# A three-helix minibinder against shikimate kinase

The starting design is a 68-residue minibinder directed at a shikimate kinase from Eubacteriales.

Target sequence: MKNIVLVGFMGSGKSSIGHRLARKLGYQFVDTDYAIEEVTGLTVEQIFAKHGIKRFRGEEVLLVSKLADKEGVVIATGGGLVLNSQNVEKLQQNGIFICLQASPETICKRVKNKRTRPLLARGNLKEKVIKLLQERKDAYDMADLTISTDHLEPDDIVKIIYKFLLERGVIHGNHSG

Starting binder sequence: MSKLKKIAIKIVKNFLKENPDLSEEERKNLLEVLEKFVEEDEDEDEDISYFFFYLIKDIMINLDVKNV

A model of the two together, with the target as the first chain:
């Protein structure tokens, strides 16, 4: 059983889609940021505040080494994890990479869509998101499938992924092995 | 000032101290996002606060990776 590695920018829905996909496949689900919090006993905020970014990236490397030896896991990666090519190489040994893309407008809407003002009205926030997305435009080129999520419901995205995995022979319906 | 804003200020200060060779433009971009987060006079909307925090986190990771 291969692992399913979800990549993409913050706000692209990796954790939400990953949890739904794992449930549909009967796979384990791991969000790498939360897994690091479990291992360290610290929140992401606390790791950065107390130990700095280098410690956090070191914890990502250790977690990837453990996940690379597993199978049947849906992995929602933290935003910077795949920027380290060694992490990508290890996960590629037994993993299928799926990139979830979202426009800056969609990313800003997904944070809060109820009674809050659109993030687009908050000065240059949209432009900072655009700039960061541009700086990462090639970061997800390893993906075996890329899905633009802008106009899709979560269940539609999960169906697209499921169909792709069947067509690739990664999964075989509800066959237990 | 919210707890998350205080943490963000501390994190960015420590990051800048640990990365003295960032360009002036890189410093300015990070500080501008932090300043907008801190000066946001929005109510206690937790979702917006976490969006700013994770945006700052992603900017710092991007800068750390590119400083080879």
């Amino acid at each position: 059983m291969k692992n399913i590695v979800l990549v993409g920018f913050m706000g692209s829905g990796k954790s939400s889609i990953g949890h739904r996909l794992a449930r549909k496949l009967g796979y384990q689900f791991v969000d790498t940021d939360y897994a690091i919090e479990e291992v360290t006993g610290l929140t992401v905020e606390q790791i950065f505040a107390k130990h700095g970014i280098k410690r956090f990236r070191g914890e990502e490397v250790l977690l990837v080494s453990k996940l690379a030896d597993k199978e049947g896991v849906v992995i929602a990666t933290g935003g910077g994890l795949v920027l380290n090519s060694q992490n990508v190489e290890k996960l590629q040994q037994n993993g299928i990479f799926i990139c979830l893309q979202a426009s800056p407008e969609t990313i800003c809407k997904r944070v809060k869509n109820k009674r809050t003002r659109p993030l687009l009205a908050r000065g240059n926030l949209k432009e900072k998101v655009i700039k960061l997305l541009q700086e990462r435009k090639d970061a997800y080129d390893m993906a075996d499938l890329t899905i633009s999520t802008d106009h899709l419901e979560p269940d539609d995205i999960v169906k697209i992924i499921y169909k792709f995995l069947l067509e690739r022979g990664v999964i075989h319906g509800n066959h237990s092995g | 000032m919210s707890k998350l804003k205080k943490i963000a200020i501390k994190i960015v200060k420590n990051f800048l101290k640990e990365n003295p060779d960032l360009s002036e433009e890189e410093r300015k971009n990070l500080l501008e996002v932090l300043e907008k987060f801190v000066e946001e006079d929005e109510d206690e909307d937790e979702d917006i606060s976490y969006f700013f925090f994770y945006l700052i986190k992603d900017i710092m990771i991007n800068l750390d990776v590119k400083n080879v």

All structures and binding effects described here are computed, and none is measured.

The binder's third helix makes most of the contacts. Its F51 lies among the target's M10, I107, V111 and L125, and further along, its K57 pairs with the target's D33 while its D58 and N62 hydrogen-bond to the target's R136. The first helix rests on the target's E45, F48, A49 and I53, and the second touches the target's K128. Each mutant is made from, and compared with, the working design, meaning the best one so far.

## F52Y

Adding a hydroxyl to F52, in the third helix, is expected to help, and this mutant becomes the working design. Either ring lies against the target's L125, so the local contacts do not explain the gain. Elsewhere, binder D58 forms a salt bridge with target R136, which may contribute, while binder I61 leaves target F48.

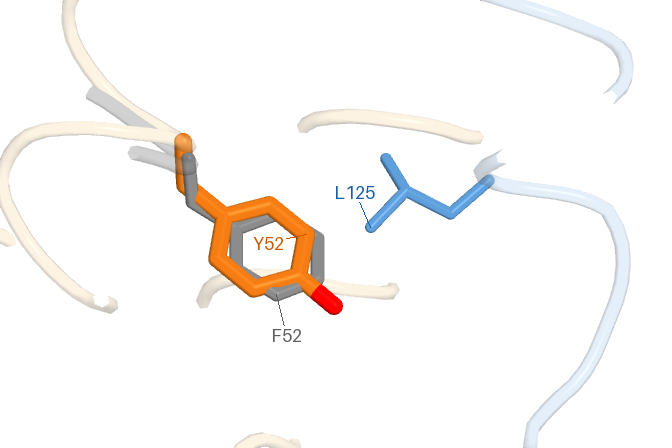
F52Y beside target L125, with the old side chain in gray, the new one in orange and target residues in blue. In every panel, a dashed line is a polar contact in that particular model; the text counts only contacts that most of the models share.

## I11F

This first-helix replacement is predicted to destabilize the complex greatly. Isoleucine touches both F48 and A49 of the target, whereas phenylalanine keeps only F48, and binder I7 loses contact with target E45. The larger ring probably disturbs the seating of the helix, so I11 stays.

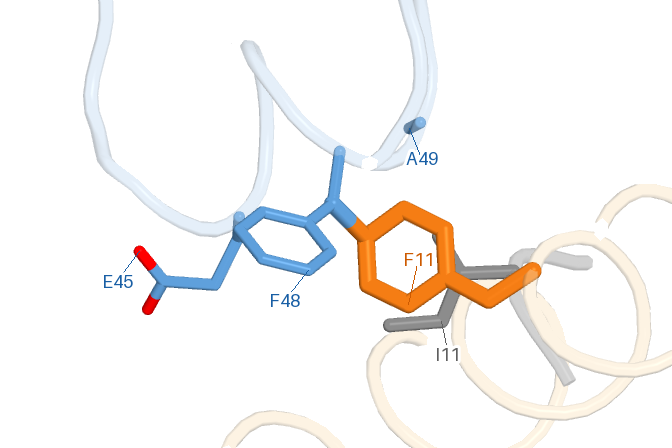
I11F with target E45, F48 and A49.

## M60Y

Tyrosine at position 60 is expected to hurt badly. The original methionine, in the third helix, lies against the target's F48, and the mutant has no reliable predicted binding mode. A flexible chain may fit where a rigid ring with a polar tip cannot. M60 is retained.

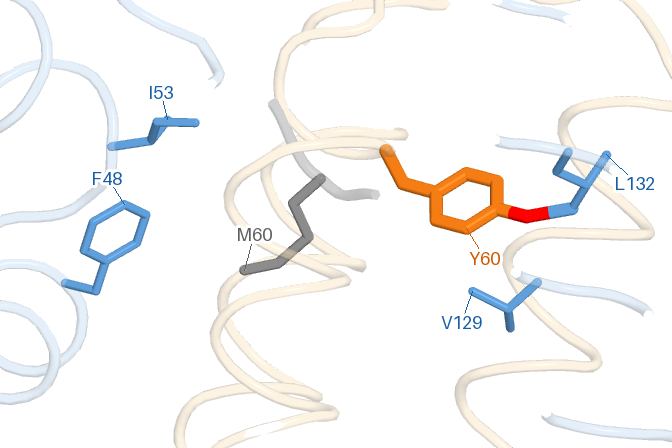
M60Y with target F48, I53, V129 and L132.

## F15V and D47S

Together, these replacements are predicted to be strongly destabilizing, and neither is kept. F15, in the first helix, covers the target's I53, while D47, in the third, only grazes the target's V111. The mutant cannot be placed on the target with confidence. Shrinking the aromatic side chain is a plausible cause, but the two effects cannot be separated.

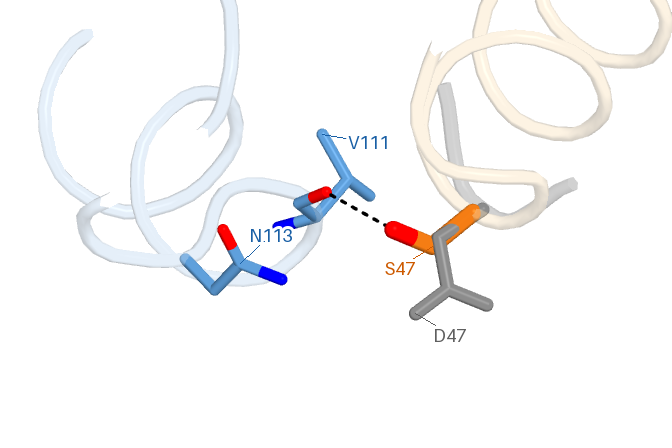
D47S near target V111 and N113.

## N29F

Phenylalanine at position 29 of the second helix is expected to hurt, so the working design stands. Asparagine hydrogen-bonds to the target's K128; the ring instead lies against K128 and L132. Binder E25 also loses its salt bridge to target K131. The new nonpolar contact seems a poor trade for polar interactions with these lysines.

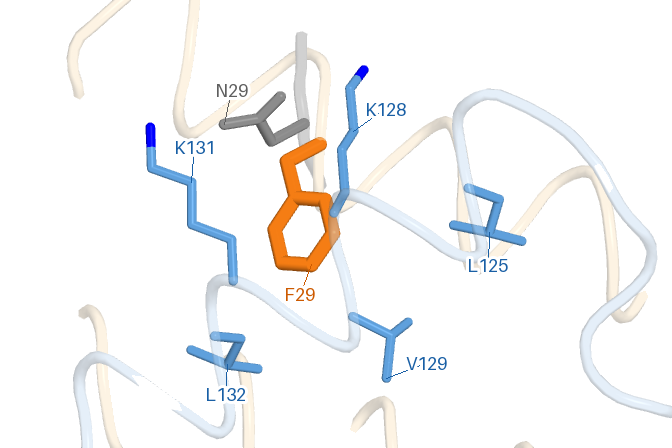
N29F with target K128, K131 and L132.

## K57Q

A large destabilization is predicted for K57Q, and it is discarded. In the working design, this third-helix lysine runs along the target's V44 and F48, of which glutamine reaches only F48. The loss of positive charge may matter more, since the target's D33 is close enough to pair with the lysine in the starting design.

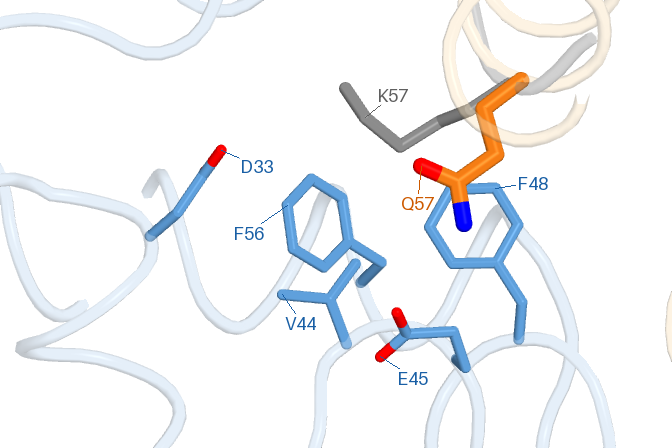
K57Q with target D33, V44 and F48.

## F51N

Replacing F51 with asparagine is expected to hurt. The phenylalanine fills a hydrophobic pocket formed by the target's M10, I107, V111 and L125. Asparagine makes no lasting contact with the target, and the binder shifts position. A small polar group apparently cannot anchor the third helix here, and F51 stays.

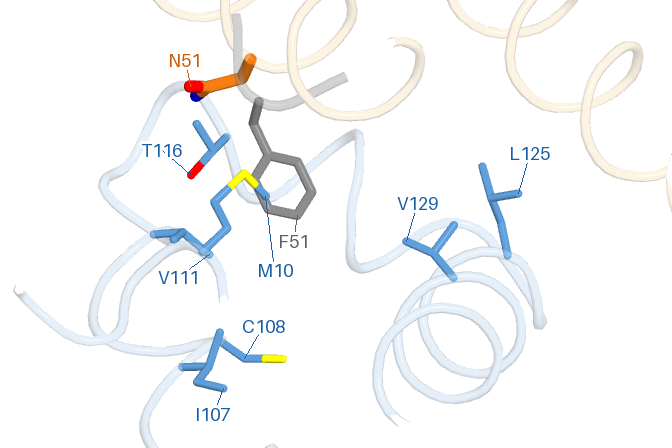
F51N among target M10, I107, V111 and L125.

## N29D

Aspartate at position 29 is predicted to stabilize the complex and is carried forward. Where asparagine offers a hydrogen bond to the target's K128, aspartate forms salt bridges with both K128 and K131 and also lies against K131. The size barely changes, so complementary charge is the likely benefit, even though binder E42 loses its salt bridge to target R117.

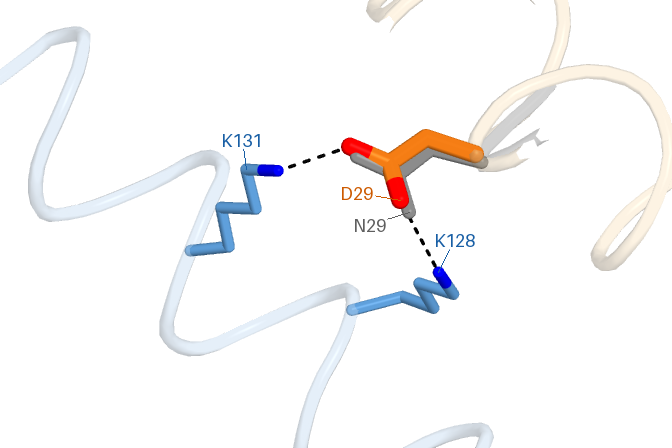
N29D with target K128 and K131.

## F53K

This third-helix replacement is expected to hurt severely and is dropped. The binder's F53 rests against the target's E45, and with lysine no dependable arrangement of the complex emerges. Although lysine could in principle pair with glutamate, the ring's broad nonpolar surface probably matters more, either at the interface or within the binder's fold.

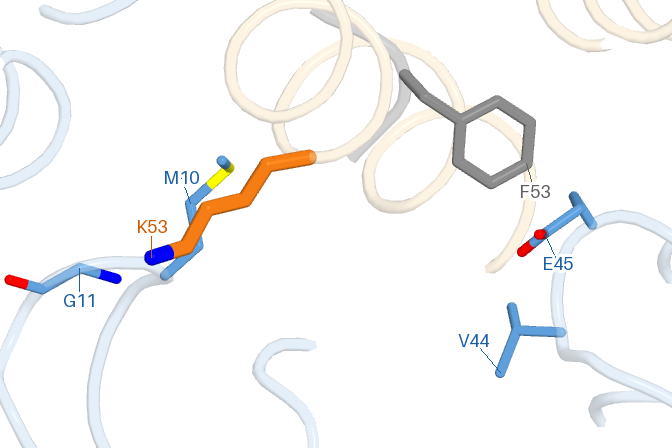
F53K laid onto the earlier design's pose, with target M10, V44 and E45.

## V33F

Enlarging the binder's V33, in the second helix, is predicted to destabilize the complex, so valine remains. It touches the target's K128, and phenylalanine reaches L125 as well. However, binder E25 loses its salt bridge to target K131, and binder D29 no longer lies against that lysine. The extra bulk may displace well-matched neighbors.

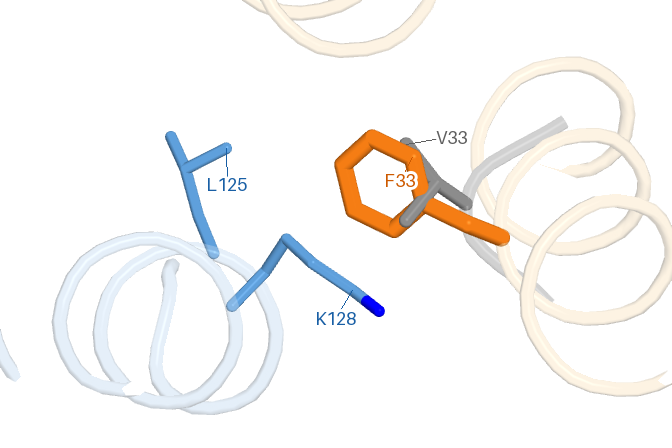
V33F with target L125 and K128.

## E25K and F51L

This pair is expected to hurt greatly, and both replacements are set aside. Binder E25, in the second helix, pairs with target K131, while binder F51 fills its pocket, now also touching target L119 and V129. The mutant yields no trustworthy placement. Charge repulsion from lysine or poorer filling by leucine could each be responsible.

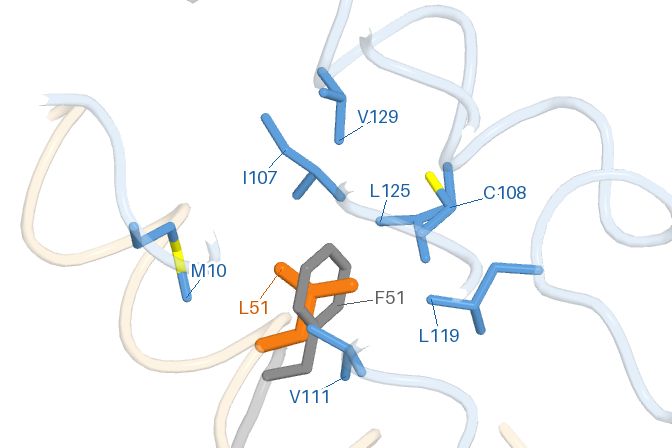
F51L among target M10, I107, V111, L119, L125 and V129.

## K36L

Leucine at position 36, in the second helix, is expected to help and joins the working design. Lysine touches only the target's N124; leucine keeps that contact and adds L125, plausibly extending the hydrophobic patch that binder F51 and Y52 already occupy. The salt bridge from binder K57 to target D33 also returns.

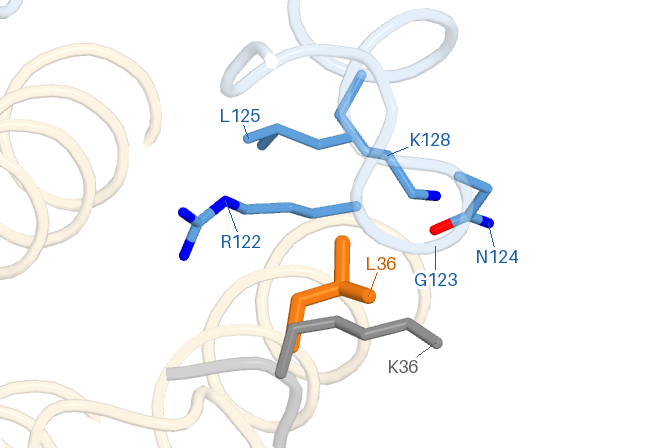
K36L with target N124 and L125.

## I48W and N62W

These two third-helix tryptophans are predicted to destabilize the complex, and neither is adopted. Binder position 48 exchanges the target's N113 for V111, R122 and L125. Position 62 exchanges the target's L132 for L83 and loses its hydrogen bond to R136. Binder D58 also loses its salt bridge to that arginine. Disrupted polar contacts may outweigh the added surface, though neither replacement can be blamed alone.

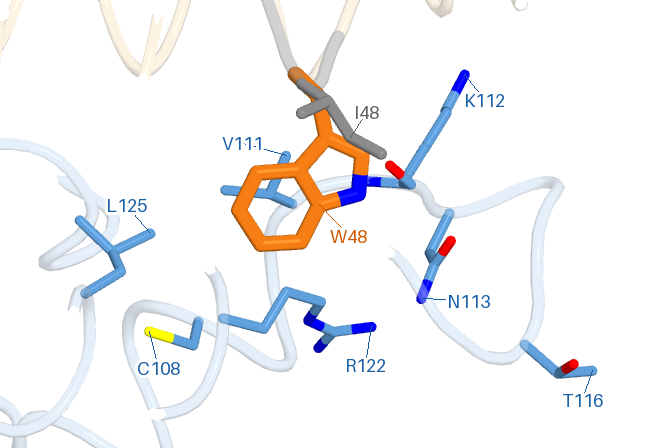
I48W with target V111, N113, R122 and L125.

## D58S

Serine at position 58 is expected to hurt substantially, so aspartate stays. This third-helix aspartate lies against the target's R136 and engages it through both a salt bridge and a backbone hydrogen bond. Serine keeps only the hydrogen bond. With no other contact changing, the carboxylate's pairing with arginine is the likely source of the difference.

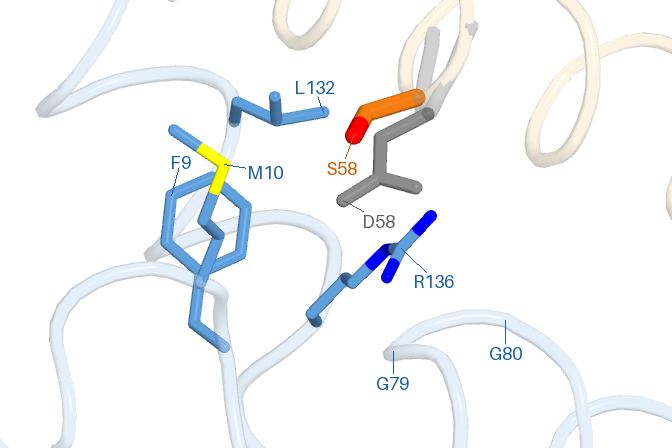
D58S with target M10, L132 and R136.

## K57R and D64Y

The mutant carrying both third-helix replacements is predicted to stabilize the complex and becomes the working design. Arginine preserves the salt bridge to target D33 and the contact with F48, but gives up V44 and F56. Tyrosine at binder position 64 extends aspartate's contact with target I53 to the target's K54 and R57. Aromatic rings can lie well along such long basic side chains, but the gain can be credited only to the pair.

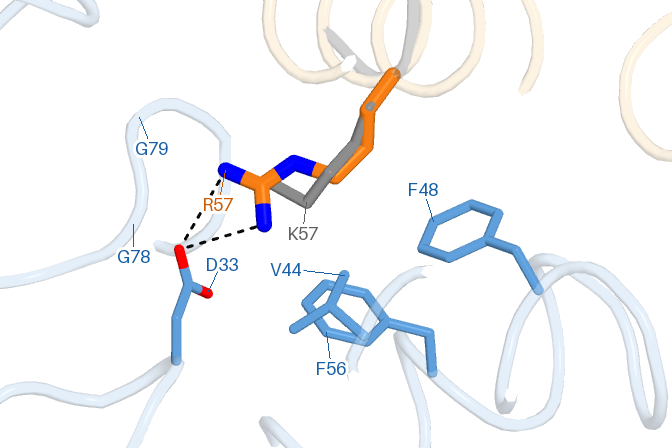
K57R with target D33, V44, F48 and F56.

## I7T and E39D

These replacements are expected to make little difference, and the working design is left as it is. In the first helix, threonine touches the target's E45 just as isoleucine does. Position 39, in the second helix, has no persistent target contact with either acid. Both positions appear to tolerate these modest changes.

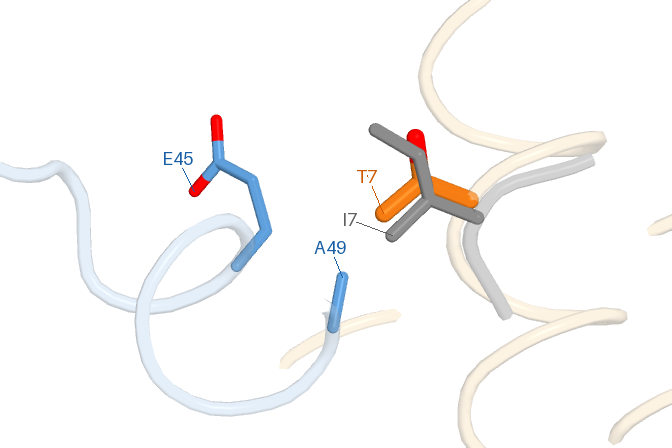
I7T with target E45 and A49.

## The final design

The best design carries N29D, K36L, F52Y, K57R and D64Y. Its complex is predicted to be far more stable than the starting one, and its interface is modelled with confidence.

Final binder sequence: MSKLKKIAIKIVKNFLKENPDLSEEERKDLLEVLELFVEEDEDEDEDISYFYFYLIRDIMINLYVKNV

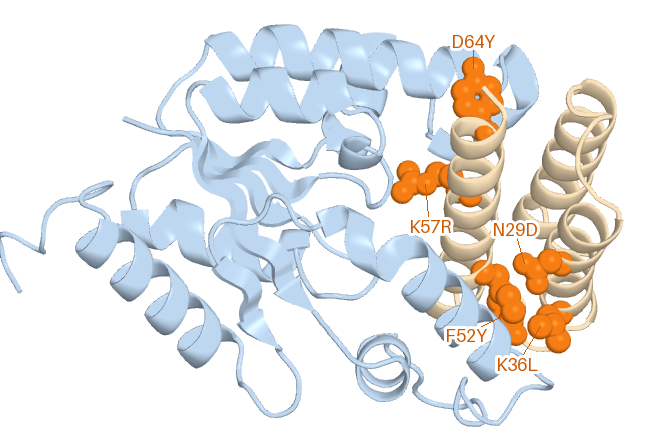
The whole final complex, with the target in pale blue, the binder in pale orange and side chains that differ from the start as orange spheres.

## What the target wants from a binder

The predictions favor a hydrophobic anchor flanked by matched charges. Binder F51 fills the pocket around the target's M10, V111 and L125, with Y52 and L36 adding cover on L125. On the target's helix bearing E45 and F48, the favored binder side chains are a branched aliphatic at 11, an aromatic at 53 and a flexible nonpolar chain at 60.

The models also favor acids at binder position 58, facing target R136, and at 29, facing target K128 and K131, along with a positive residue at 57, facing target D33. Binder E25, F15, N62 and Y64 look useful, though the evidence comes only from paired replacements.

The changes predicted to be costly are polar replacements of binder F51 or F53, loss of charge at 57 or 58, and aromatic rings at 11, 29, 33 or 60. Against this target, reaching more surface is not expected to help when it unsettles the charge pairs nearby.